The binder, a nanobody, covered a mixed surface of strands, helices and loops on a RelE/ParE family toxin from a type II toxin-antitoxin system of an unclassified Rhizobium. Exposed hydrophobic side chains lay among charged ones across this surface. All structures and outcomes described here came from computational prediction of the interface, and none was measured.

Target sequence: MKVVLTLKAASDLRAINDYISLTDPNAALSIVRRLRASMRALGDMPERFSVLPGYEETGLRRRVEGNHLIIYEISLGRVYIVHVVHGASDLEALLRGRGREQPSDGG

Starting nanobody: QVQLVESGGALVQPGGSLRLSCAASGFTVGLVLMRWYRQAPGKEREWVAGMVPDDDETSYEDSVKGRFTISRDDARNTVYLQMNSLKPEDTAVYYCNVLDYPLYWGQGTQVTVSS

In silico complex, binder last:
């Protein structure tokens, strides 16, 4: 199944890279590479990861990668990466378009 | 900052047509997955149509295929739902929605199909 990175998720990845790169560019590269690999792997059996707890009716799912959550949805025959957030983020605010994005945001 | 404002809902007779509009701000409609939902009284909100940003591929719920068409106007940052051959079962409040902010819902616009 095709995996598509939304503009929001692409911005999230840039923000993660930029934030970590301030202190450790090699760690930033490693973390972003792992996140991208986890995203690409969702094209295979994308329903194998849990629905997002508390948002079951939305169809949103999550995949944990290190300290980050990959929030995605299967829609229109594709896997859409909706957000990439730190596990402590306020997901509801972000998903409603009202919250402050995580420190590594690209918005 | 994200805002979606639906309009164009009206009372129409069966077989009639309407075009709904969804004016968006806070993001660019042509760069995101836009979709329409509807909610009839006493029912859950259901998906109606969607438009993929990359190649403008469209998809529709089975009961509206061939009657409804999703489209966009990038200059006005607006998405449309053209509804033809309307039936009483199309009566609902219609909402647009963007995948990037999937929990954001506007006020919706009421469509009533009645003889």

Residues were numbered sequentially along each chain, without an antibody numbering scheme. In the starting model, binder CDR3 residues L99 to Y104 spanned the target's strands and its L95 to G97 segment. Binder L31, L33 and W47 met target L7, Y80 and L76. Salt bridges joined binder R35 to target E73, and binder D55 and E57 to target R78. All mutations below were in the binder.

Trial 1, L33Y+L103Q, was predicted to be deleterious. In CDR1, L33 had rested against target L76 and Y80. In CDR3, L103 had contacted target Y55, L95 and R96, with its backbone hydrogen bonded to the latter two. The variant could not be placed reliably, so its contacts were unknown. Polar glutamine may have suited this largely nonpolar site poorly.

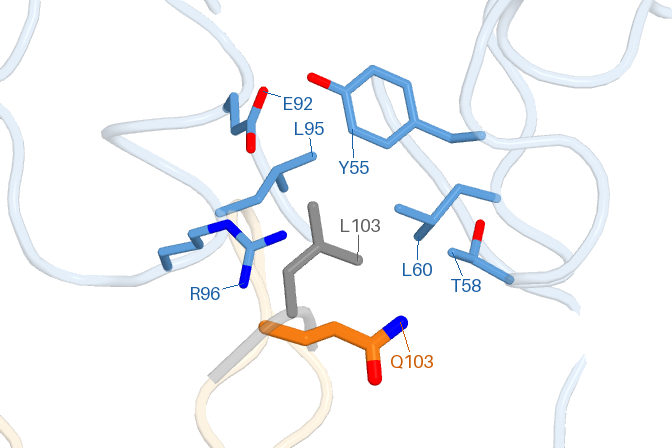
L103Q overlaid on the earlier pose near target Y55, L95 and R96, with the old side chain gray, the new one orange and target residues blue, as in all close-ups. Only one of the repeated predictions is pictured each time, with dashes for its possible hydrogen bonds; the description keeps to bonds found in a majority of the models.

In trial 2, R35H+Y101L gave weaker predicted binding. Histidine, shorter than arginine and mostly uncharged, was unlikely to preserve the CDR1 salt bridge to target E73, while leucine removed the CDR3 ring lying against target G97. No dependable complex emerged, and either change could have been responsible.

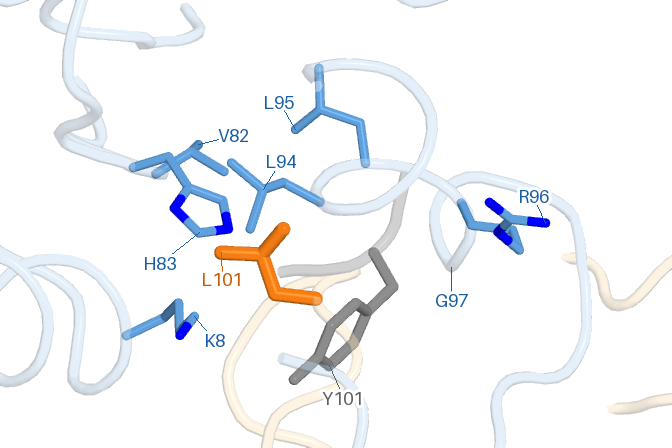
Y101L near target K8, L95 and G97.

Trial 3 introduced L31G+Y101K and was predicted to impair binding. Glycine removed the CDR1 side chain that touched target L7, and lysine put a flexible, charged chain in place of the ring beside target G97. Both plausibly cost packing, although the binding mode was too uncertain to show it.

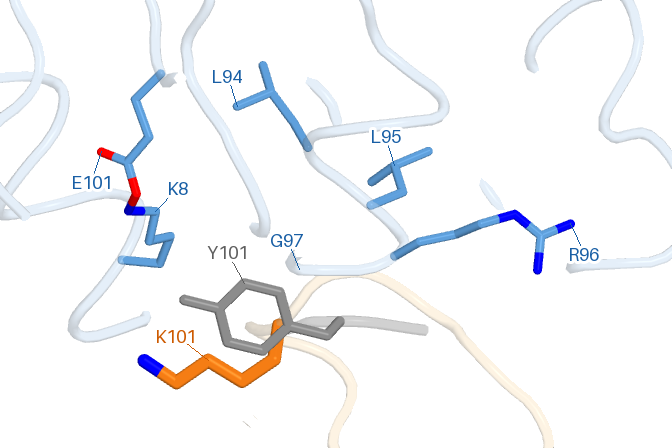
Y101K overlaid on the earlier pose near target K8, R96 and G97.

Predicted binding was also weaker with L31P+P102L in trial 4, which yielded no trustworthy pose. Binder L31 had contacted target L7, and P102 had sat against target L60 and L95. Because proline restricts the backbone, adding one to CDR1 and removing one from CDR3 may have reshaped both loops.

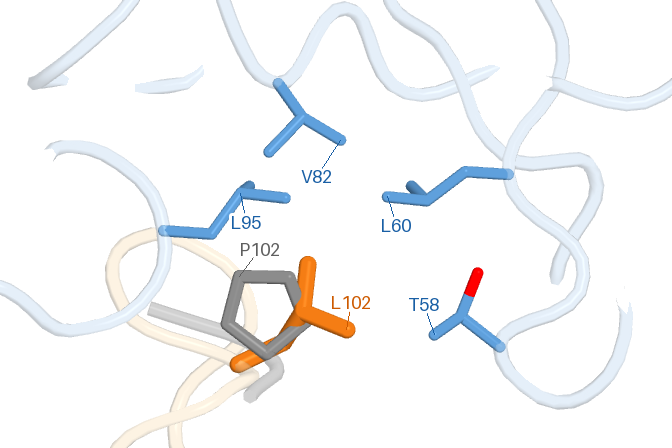
P102L near target T58, L60 and L95.

E57W+L99W, in trial 5, was predicted to be deleterious. The first mutation removed a CDR2 carboxylate paired with target R78. The second put a bulky ring where leucine had fitted against target E73, Y80 and V82. Lost charge pairing and crowding were both possible causes, but the complex was unresolved.

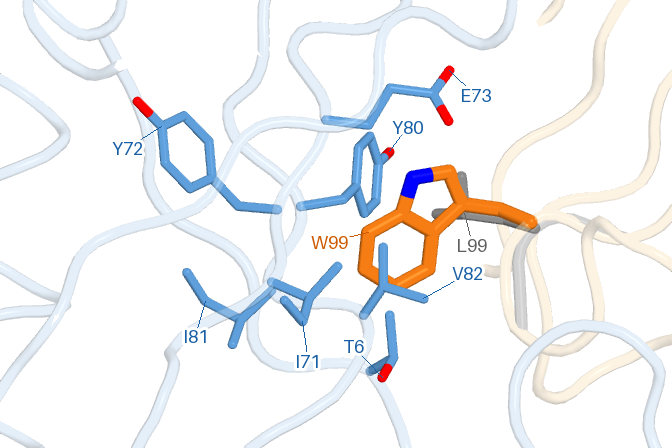
L99W overlaid on the earlier pose near target E73, Y80 and V82.

Trial 6, L31I+L103V, was predicted to impair binding, again without a reliable pose. Both residues remained hydrophobic but now branched next to the backbone, and valine was shorter. This suggested that shape mattered for binder 31 against target L7, for binder 103 against target Y55, L95 and R96, or for both.

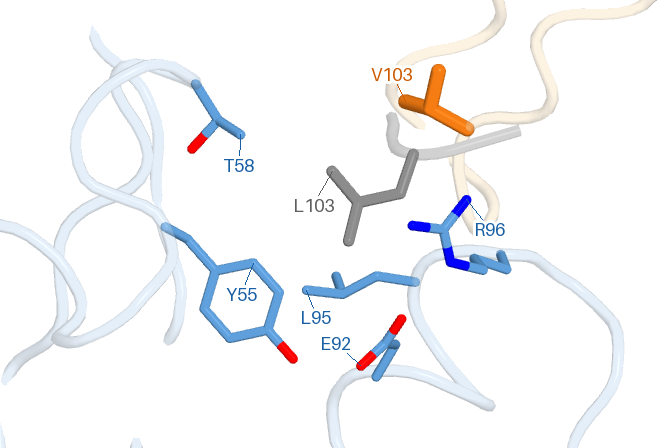
L103V overlaid on the earlier pose near target Y55, L95 and R96.

In trial 7, L33H+D100E was predicted to improve binding and became the running best. Binder H33 kept contact with target Y80 and exchanged L76 for T6. Where D100 had touched only target K8, E100 also reached V82 and formed a hydrogen bond with H83 that involved the backbone. Elsewhere, binder V2 gained packing and a backbone hydrogen bond with target G97, while V52 left target L76 and R78, and D55 lost its salt bridge. The longer glutamate may have helped seat CDR3, but neither mutation was tested alone.

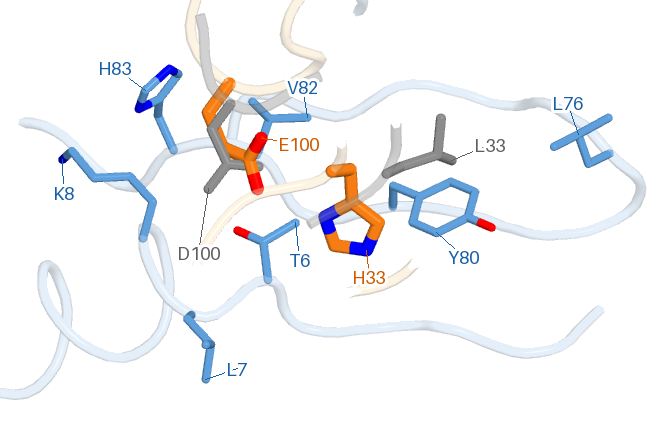
D100E and L33H near target T6, K8, Y80, V82 and H83.

Trial 8 added G26N+H33N, which was predicted to be beneficial and was carried forward. Binder position 26, in CDR1, made no consistent target contact before or after. The smaller N33 only grazed target T6 and Y80, against which histidine had packed. These contacts did not explain the gain.

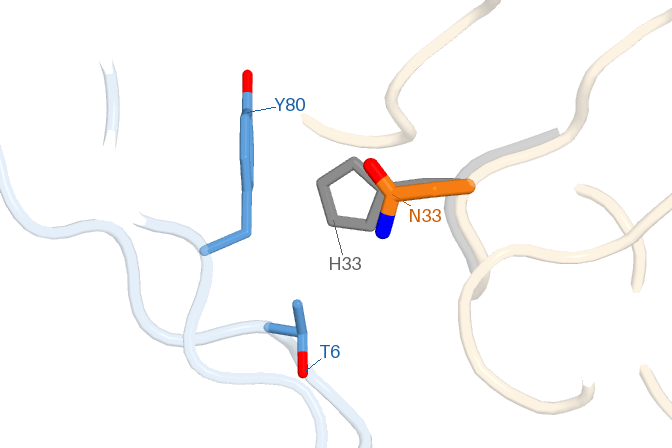
H33N near target T6 and Y80.

With P102M+L103W in trial 9, predicted binding was much weaker. In the running best, P102 lay against target T58 and L95, while L103 retained its packing and its backbone hydrogen bond to target L95. The variant had no credible placement, perhaps because the larger side chains could not fit this closely apposed stretch.

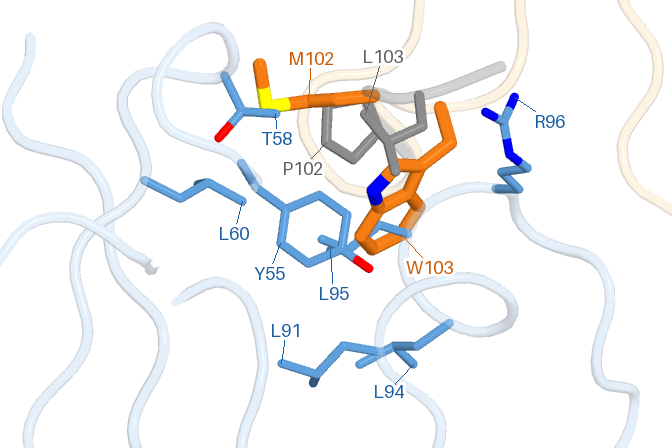
L103W and P102M overlaid on the earlier pose near target Y55, T58 and L95.

Trial 10, N33P+Y101R, was predicted to be strongly deleterious and left the binding mode undetermined. Binder N33 had little target contact to lose, but proline could have distorted the local backbone. Arginine replaced the ring against target G97 with a positive charge, possibly unwelcome near target K8 and R96.

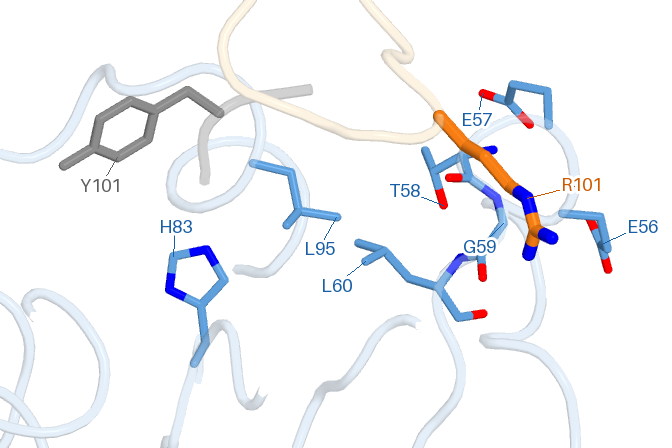
Y101R overlaid on the earlier pose near target E57, T58 and L95.

L31D+Y101T was predicted to impair binding severely in trial 11. Aspartate brought charge to a position that had faced hydrophobic target L7, and threonine offered far less surface than tyrosine to target G97. Without a dependable model of the complex, these remained only possible explanations.

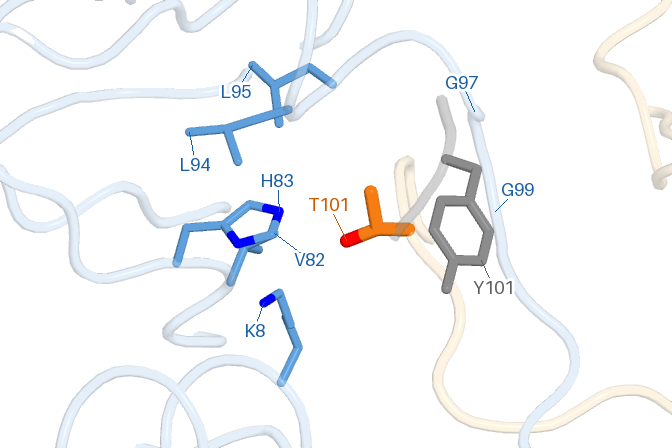
Y101T near target K8, L95 and G97.

Predicted binding was stronger with the CDR2 mutations D54G+S59Q in trial 12, which became the running best. Binder S59 had only brushed target L76, whereas the longer Q59 packed against it and hydrogen bonded to target Y80. Position 54 had no persistent target contact in either form. Glutamine's reach offered the more direct explanation, although glycine may have contributed by relaxing the loop.

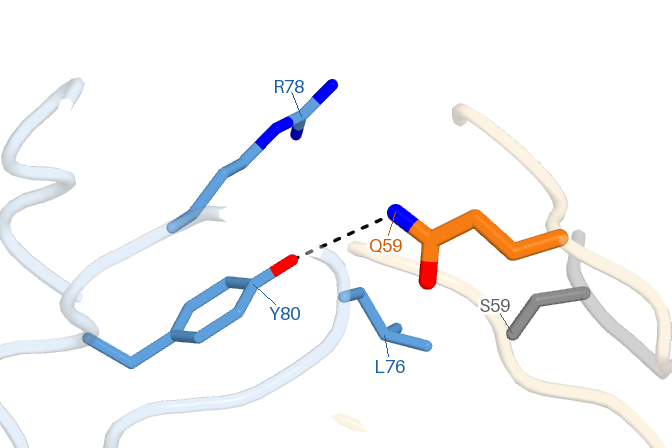
S59Q near target L76, R78 and Y80.

Trial 13, N33Y+P102G, gave much weaker predicted binding. Binder Y33 packed against target Y80, and G102 formed a backbone hydrogen bond with target L95 but lost proline's packing on T58 and L95. Binder L103 and Y104 gained interactions with target R96, while binder R35 lost a hydrogen bond to target S75. The new contacts evidently did not compensate, perhaps because CDR3 lost rigidity or tyrosine displaced its neighbors.

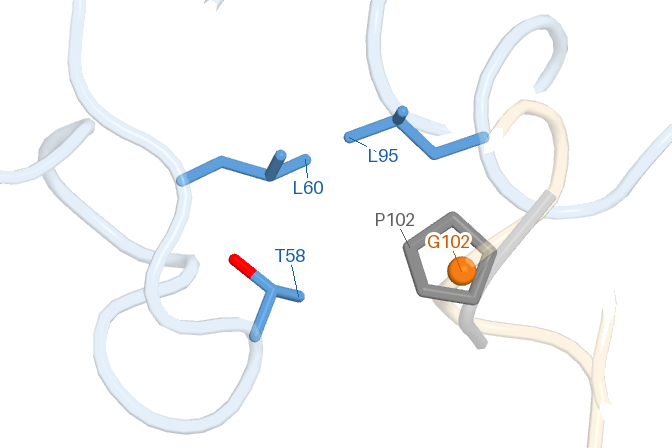
P102G near target T58, L60 and L95.

In trial 14, Y101D+L103R was predicted to be highly deleterious, and no reliable pose was found. Charged residues replaced the side chains that had covered target G97, Y55, L95 and R96. Burying those charges would probably have been costly, and arginine may also have been repelled by target R96.

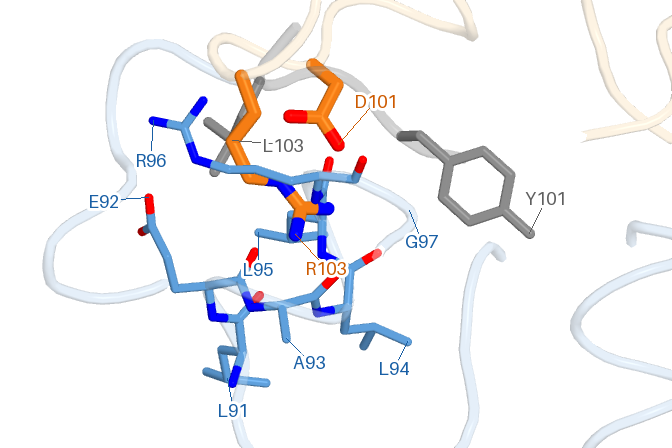
L103R and Y101D overlaid on the earlier pose near target L95, R96 and G97.

Y101S+L103N, in trial 15, likewise gave far weaker predicted binding and an uncertain placement. These polar replacements were uncharged, so charge alone could not account for the losses at these positions. The size and shape of the original side chains against target Y55 and L95 to G97 probably mattered.

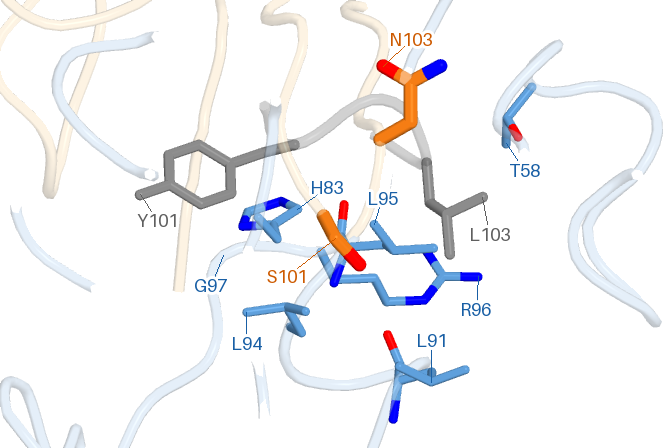
L103N and Y101S overlaid on the earlier pose near target L95, R96 and G97.

Trial 16, E100D+L103Q, was predicted to impair binding sharply. It shortened the side chain that had reached target K8 and V82, and made the residue against target Y55 and L95 polar. The complex was unresolved. Since D100 had supported a pose in the starting design, and both variants containing Q103 lacked one, glutamine was the likelier cause.

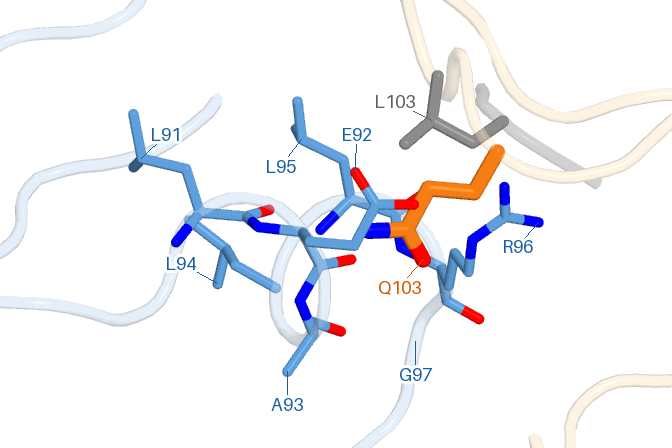
L103Q overlaid on the earlier pose near target L95, R96 and G97.

The best design overall came from trial 12 and carried G26N+L33N+D54G+S59Q+D100E. Its interface was modelled with confidence, and its predicted binding was much stronger than that of the starting nanobody.

Final nanobody: QVQLVESGGALVQPGGSLRLSCAASNFTVGLVNMRWYRQAPGKEREWVAGMVPGDDETQYEDSVKGRFTISRDDARNTVYLQMNSLKPEDTAVYYCNVLEYPLYWGQGTQVTVSS

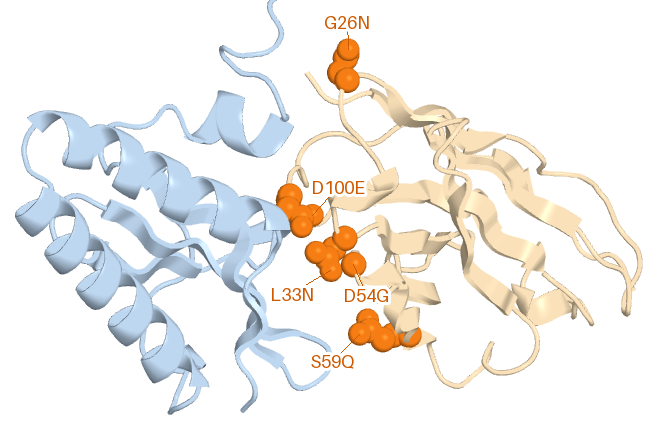
The final complex, with the target pale blue, the binder pale orange and the side chains differing from the start as orange spheres.

Overall, the predictions favored a closely fitting CDR3: leucine at binder 99 against target E73, Y80 and V82, glutamate at 100 reaching K8, V82 and H83, tyrosine at 101 against G97, proline at 102 against T58 and L95, and leucine at 103 against Y55, L95 and R96. Around this core, they favored retaining binder R35 opposite target E73, E57 opposite R78 and W47 against L76, with glutamine at 59 bridging L76 and Y80. Binder Q1, V2 and P53 completed the interface at target R98, G97 and L7.

A modest polar residue suited binder position 33, whereas tyrosine and proline appeared only in variants with weaker predicted binding. So did every replacement of L31, Y101, P102 or L103, including hydrophobic ones. Mutations were always paired, so individual effects remained inferred, but the predictions favored avoiding added bulk, lost packing or altered backbone flexibility where CDR3 met target L95 to G97.